Mutating a minibinder against a mycobacterial antitoxin

The target, a TNT antitoxin family protein from Mycobacteriaceae or possibly one domain of it: MSKPPTLSADVTGWARTAHYVTLIADDGDIQLRSETGTPTGYYIRRRGSDRLELTQTDDGDTEQPLLFVADIEVLERYLIGLFVL

The starting 64-residue binder: MSREEIERLAKEVARVFEKRGLKLYVPDVKTGEPLKASEDALIRFGENNPSHFKPFLYVLRELA

Backbone model:
Amino acid sequence: MSKPPTLSADVTGWARTAHYVTLIADDGDIQLRSETGTPTGYYIRRRGSDRLELTQTDDGDTEQPLLFVADIEVLERYLIGLFVL
Amino acid sequence: MSREEIERLAKEVARVFEKRGLKLYVPDVKTGEPLKASEDALIRFGENNPSHFKPFLYVLRELA
Repeated sequence: MSKPPTLSADVTGWARTAHYVTLIADDGDIQLRSETGTPTGYYIRRRGSDRLELTQTDDGDTEQPLLFVADIEVLERYLIGLFVL
Repeated sequence: MSREEIERLAKEVARVFEKRGLKLYVPDVKTGEPLKASEDALIRFGENNPSHFKPFLYVLRELA
């Protein structure tokens, strides 16, 4: 059984400094939602045992894929890079 | 990012992920379908999405 994705407290803390709150959907998907009222957001979904998908929305509806990785730690580093840069 | 920076980063990402046996895919520029992140696929991704390619610098700091 595939495990739902989970983000470490360090990463969710970094997201908060960029004004994104971390929400867990009923199905276990993760949403990073802007606190500033912008429609920009990110979704993290498990698409298979070796595939985590990261998408971005700019309008709150349409999603564009950004990255697919097997390892949550790689995804976490990528997210830090998004928020720092 | 300059074209030269994109090419250097794409080469290093492809090398490091291959060396470590880590799976990485990037969306096809036209279709959005997951493509294996070869050097060429990463260059195309970086050329069309420089702001979403730059974070690989942070990924490499962990893996290199």

The site includes a target strand, Pro65 to Val69, and a helix bearing Val74, Arg77, Tyr78, Gly81 and Leu82. The binder's first strand pairs with the target strand, and its third helix lies against the target helix. All structures and binding verdicts here come from computation, not experiment. Each mutant alters the incumbent, the best binder so far, and is compared with it.

Q: Binder Lys23, in a loop, forms a salt bridge with target Asp50, and Lys54, in the third helix, touches target Leu85. Suppose we mutate lysine 23 to arginine and lysine 54 to phenylalanine. What happens to predicted binding?

A: Probably little change, so the incumbent stays. Arginine keeps the positive charge and the bridge, while phenylalanine finds no lasting partner.

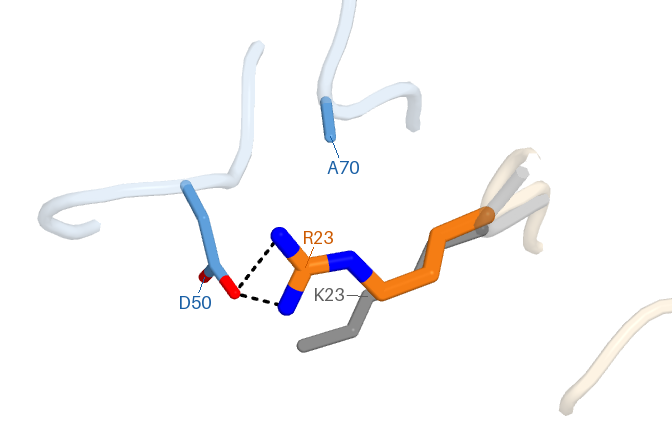
Lysine 23 to arginine near target Asp50 and Ala70, with the old side chain gray, the new one orange and target residues blue. In every panel, a dashed line is a polar contact in that particular model; the description keeps to bonds found in a majority of the models.

Q: In the third helix, Pro55 rests on target Tyr78, Gly81 and Leu82, and Glu62 forms a salt bridge with target Arg77. Does mutating proline 55 to aspartate and glutamate 62 to methionine improve predicted binding?

A: No, a large regression, with no reliable placement on the target. Burying aspartate's charge against a mostly nonpolar patch may be costly.

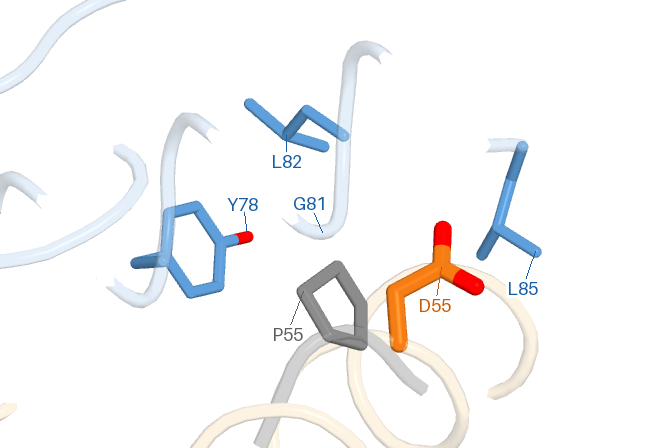
Proline 55 to aspartate near target Tyr78, Gly81 and Leu82.

Q: Strand residue Pro27 touches target Pro65, Leu66 and Phe68, and helix residue Phe56 touches target Leu67 and Tyr78. What is the predicted effect of proline 27 to phenylalanine with phenylalanine 56 to tyrosine?

A: Strongly negative, and the model cannot settle on a complex. A bulky ring at 27 could crowd the strand, or the added hydroxyl at 56 could be buried without a partner.

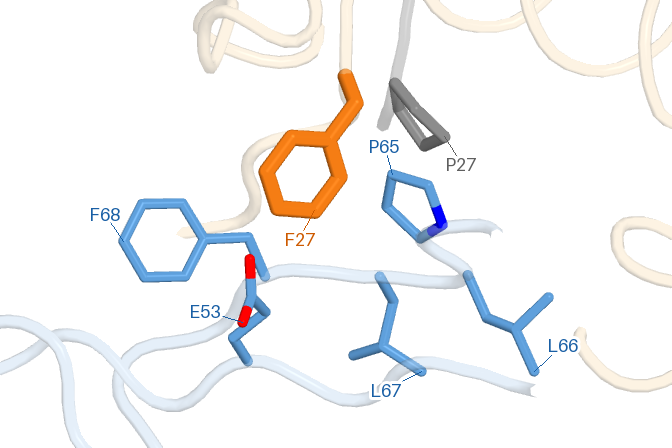
Proline 27 to phenylalanine near target Pro65, Leu66 and Phe68.

Q: Phe17, in the first helix, touches target Val74. Strand residue Tyr25 lies against target Phe68, and their backbones hydrogen-bond. With phenylalanine 17 to valine and tyrosine 25 to isoleucine, is binding predicted to be tighter or looser?

A: Looser. Ile25 keeps both Phe68 interactions, but Val17 falls short of the target. Binder Pro27 and Pro34 lose Phe68, and Pro34 also loses target Arg51. The shorter, branched side chains may fill the interface less well.

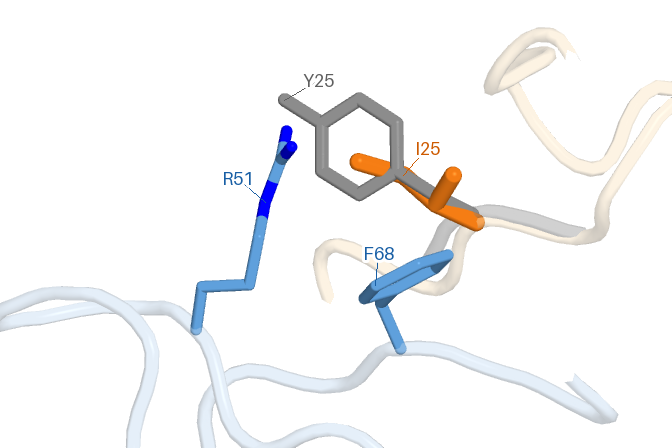
Tyrosine 25 to isoleucine near target Arg51 and Phe68.

Q: Would proline 55 to leucine, over target Gly81, and glutamate 62 to glutamine, at the bridge to target Arg77, make modelled binding better or worse?

A: Far worse, with no trustworthy arrangement. Leucine is nonpolar, so size may be the trouble: glycine lets a neighboring helix come very close, leaving little room.

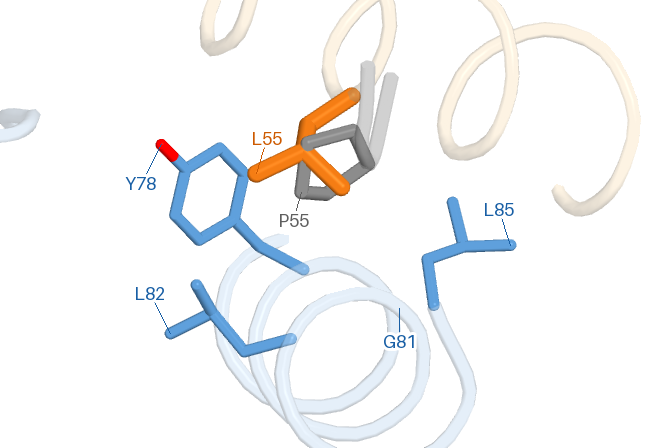
Proline 55 to leucine near target Tyr78, Gly81 and Leu82.

Q: Is lysine 23 to arginine, opposite target Asp50, with proline 55 to methionine, against the target helix, a predicted improvement?

A: No, a long step backward, and the binder's position is uncertain. Arg23 is tolerated in an earlier mutant, so suspicion falls on methionine, perhaps too long despite its flexibility.

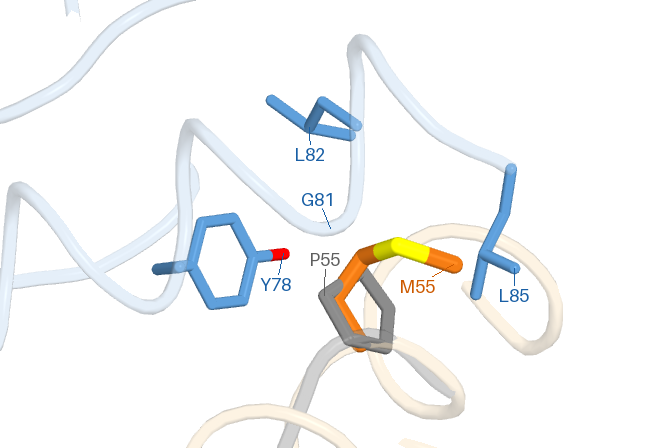
Proline 55 to methionine near target Tyr78, Gly81 and Leu82.

Q: Loop residue Leu22 grazes target Asp71, and helix residue Val59 sits on target Arg77 and Tyr78. Suppose we introduce leucine 22 to alanine and valine 59 to isoleucine. What follows?

A: Binding would probably weaken. Ala22 has no stable contact, although Ile59 additionally reaches target Val74 and binder Pro55 gains target Leu85. These contacts do not explain the decline.

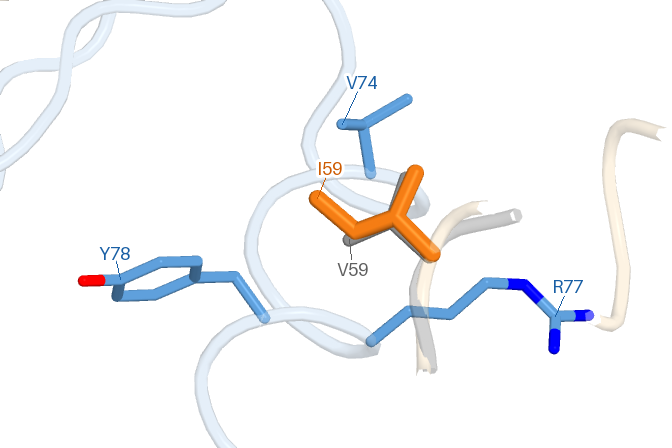
Valine 59 to isoleucine near target Val74, Arg77 and Tyr78.

Q: Does lysine 23 to phenylalanine, at the bridge to target Asp50, with tyrosine 25 to phenylalanine, on target Phe68, improve predicted binding?

A: No, it is neither better nor worse. Phe23 trades the bridge for packing against target Arg51, Phe68, Val69 and Ala70, and Phe25 keeps tyrosine's contacts. Binder His52 gains a hydrogen bond to target Tyr42, while Pro34 loses target Arg51. Gains and losses may cancel.

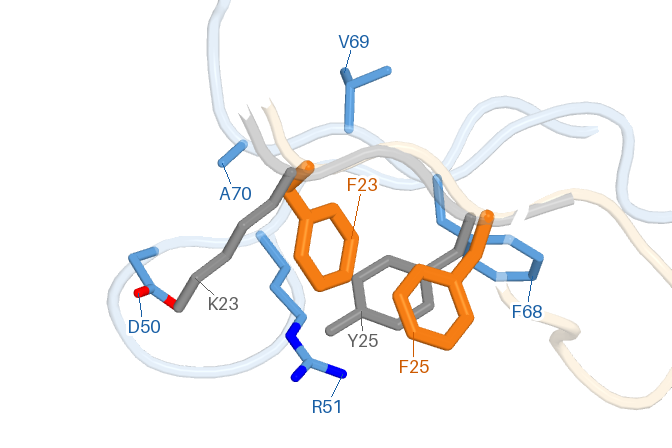
Lysine 23 and tyrosine 25, each to phenylalanine, near target Asp50, Arg51, Phe68 and Ala70.

Q: Strand residue Val26 just brushes target Phe68, as Phe45, in the second helix, does target Leu66. What is the predicted effect of valine 26 to serine with phenylalanine 45 to glutamate?

A: Strongly negative. Ser26 still brushes Phe68, Glu45 makes no regular contact, and binder Leu24 loses target Leu67. The original residues may support the binder's own hydrophobic core, which polar replacements would unsettle.

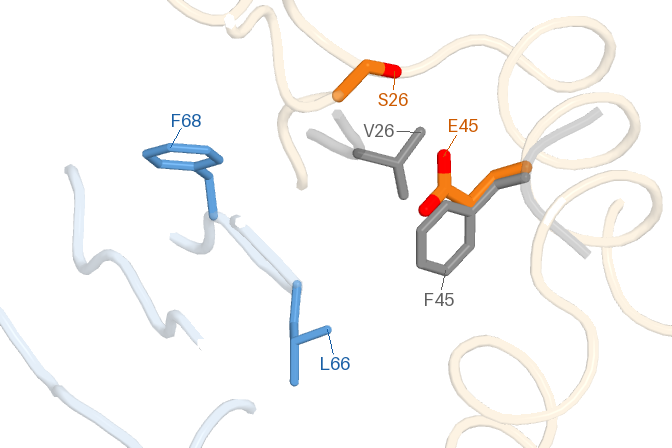
Valine 26 to serine and phenylalanine 45 to glutamate near target Leu66 and Phe68.

Q: With leucine 22 to lysine, at the light contact with target Asp71, and proline 55 to threonine, over target Gly81, is binding predicted to be tighter or looser?

A: Much looser, and no dependable complex emerges. Threonine is small, but polar and branched, and may not reproduce the fit of proline's ring. Lys22 could also contribute.

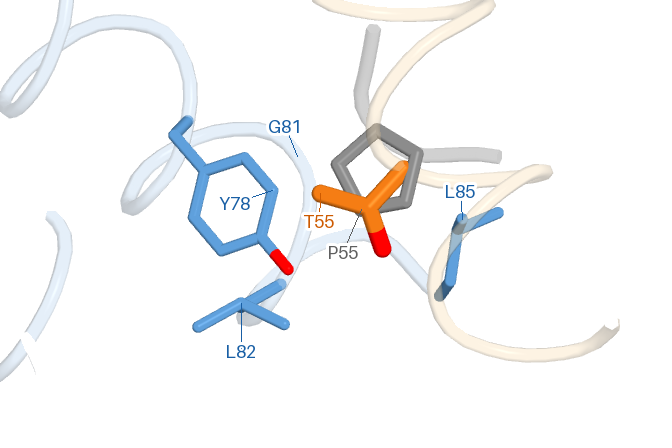
Proline 55 to threonine near target Tyr78, Gly81 and Leu82.

Q: Would tyrosine 25 to methionine, on target Phe68, and phenylalanine 45 to isoleucine, at the edge of target Leu66, make modelled binding better or worse?

A: Better, and this mutant becomes the incumbent, carrying both mutations forward. Met25 preserves the packing and backbone bond with Phe68, Ile45 stays off the target, and binder Pro34 loses target Arg51. Nothing in these contacts accounts for the gain, though isoleucine, unlike glutamate, keeps 45 hydrophobic.

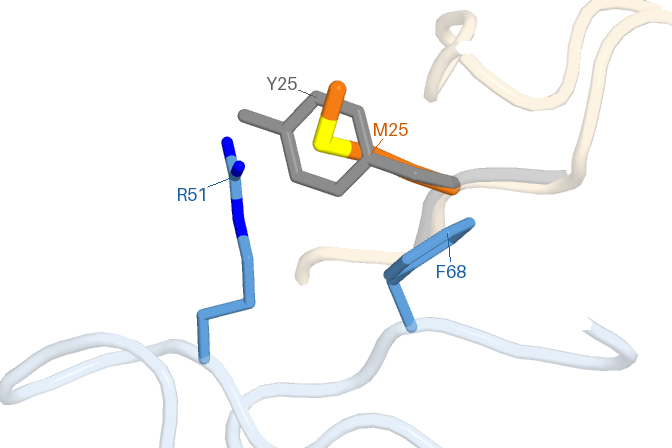
Tyrosine 25 to methionine near target Arg51 and Phe68.

Q: Pro55 still rests on the target helix, while Glu62 now only leans on target Arg77. Is proline 55 to aspartate with glutamate 62 to lysine a predicted improvement?

A: No, a big step backward, with no credible placement. Aspartate again faces a nonpolar patch, and lysine may repel Arg77.

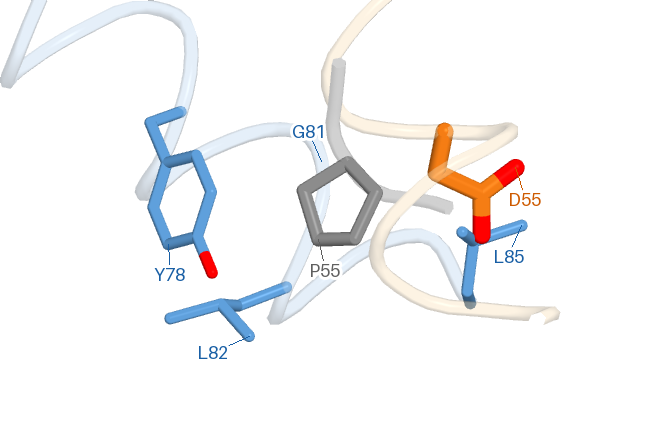
Proline 55 to aspartate, overlaid on the earlier design's pose, near target Tyr78, Gly81 and Leu82.

Q: Suppose we introduce methionine 25 to phenylalanine, on target Phe68, and proline 55 to leucine, over target Gly81. What happens?

A: Binding would probably weaken sharply, as the model finds no convincing fit. Phe25 appears in an earlier mutant that holds its ground, making leucine's bulk the likelier cause.

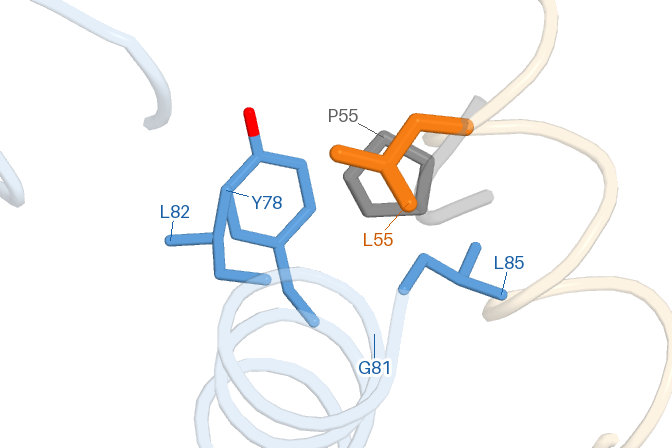
Proline 55 to leucine near target Tyr78, Gly81 and Leu82.

Q: Strand residue Leu24 touches target Leu67, and Lys54 now only skims target Leu85. Does leucine 24 to phenylalanine with lysine 54 to leucine improve predicted binding?

A: No, a regression. Phe24 adds target Val69 and Leu54 remains peripheral, but binder Phe17 loses target Val74. The larger ring may displace its neighbors.

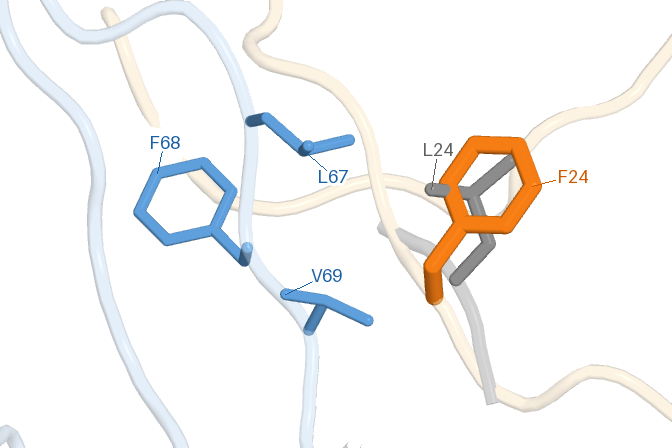
Leucine 24 to phenylalanine near target Leu67, Phe68 and Val69.

Q: Pro55 covers target Tyr78, Gly81 and Leu82, and Tyr58, a turn along, covers target Gly81, Val84 and Leu85. What is the predicted effect of proline 55 to valine with tyrosine 58 to glutamate?

A: Strongly negative, with no well-defined complex. Even small, nonpolar valine may lack proline's shape and backbone constraint, though this pair cannot separate the two mutations.

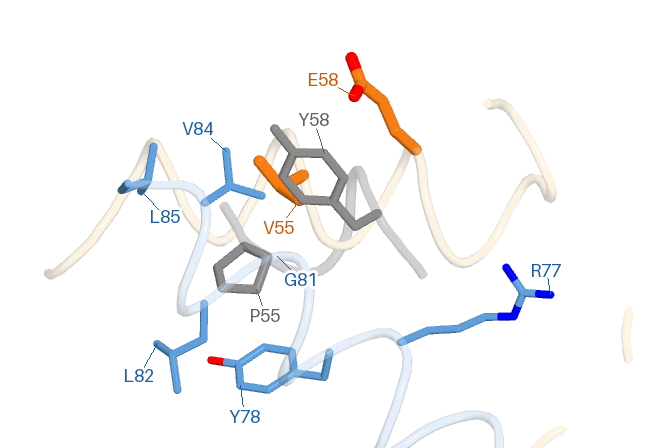
Proline 55 to valine and tyrosine 58 to glutamate near target Arg77, Gly81 and Leu85.

Q: With methionine 25 to tryptophan, on target Phe68, and glutamate 62 to serine, against target Arg77, is binding predicted to be tighter or looser?

A: Tighter, and both mutations enter the new incumbent. Trp25 keeps the backbone bond and spreads across target Arg51, Phe68 and Val69, while Ser62 touches and hydrogen-bonds to Arg77. Binder Leu22, Lys23 and Leu63 gain target Val74, Ala70 and Arg77, respectively. The broad indole ring plausibly covers the strand better, but serine may share the credit.

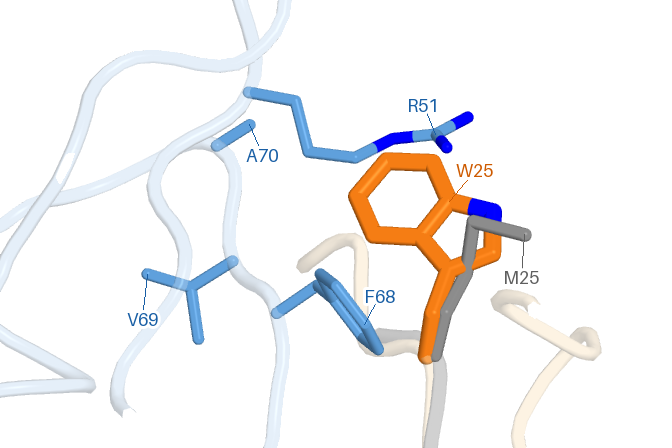
Methionine 25 to tryptophan near target Arg51, Phe68 and Val69.

Q: Binder Ser51, in the third helix, grazes target Leu82, and Tyr58 now lies on target Arg77, Ile80 and Gly81. Would serine 51 to arginine and tyrosine 58 to glutamate make modelled binding better or worse?

A: Better, so both are kept. The binder's Arg51 remains marginal, while Glu58 forms a salt bridge with Arg77 and retains Ile80 and Gly81. Binder Lys23 gains a backbone hydrogen bond with target Ala70, and Leu24 reaches target Val69. Binder Phe17 loses Val74, Leu63 loses Arg77, and Ser62 loses its hydrogen bond. The charge pairing may help, and Glu58's success here suggests that Val55 is the problem in their earlier pairing.

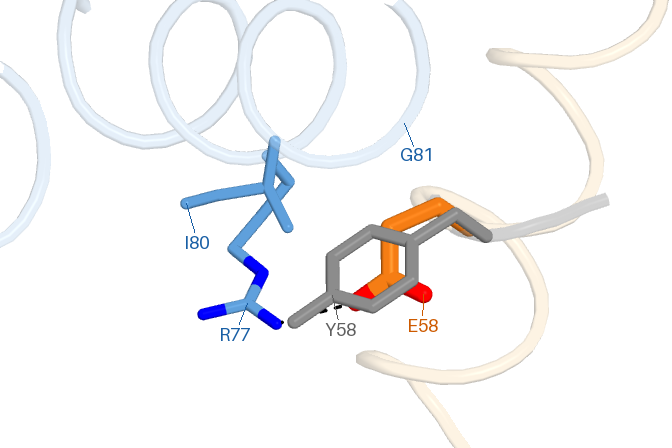
Tyrosine 58 to glutamate near target Arg77, Ile80 and Gly81.

The best design carries Trp25, Ile45, Arg51, Glu58 and Ser62, has a confidently modelled interface, and is predicted to bind far better than the start: MSREEIERLAKEVARVFEKRGLKLWVPDVKTGEPLKASEDALIRIGENNPRHFKPFLEVLRSLA

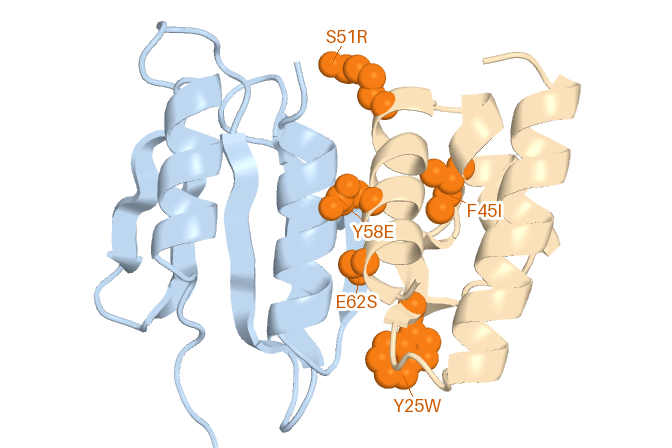
The final complex, with the target pale blue, the binder pale orange and side chains that differ from the start as orange spheres.

Along the target strand, the predictions favor backbone pairing with Phe68 and Ala70, a broad side chain such as tryptophan at binder position 25, and Leu24 and Pro27 packing on either side. Binder Val26 and position 45 seem best kept hydrophobic, despite little target contact.

Against the target helix, they favor Pro55 above all: every mutant replacing it fares far worse, though each carries a second mutation. Binder Phe56 and Val59 supply nonpolar packing around target Tyr78, and His52 hydrogen-bonds to target Gln56 and Tyr78. Target Arg77 suits glutamate at 58 alongside a small polar residue at 62, although binder Arg61 leaves a like charge nearby. The predictions argue against bulk or polarity at 55, and more tentatively against larger side chains at 24, 27, 56 and 59.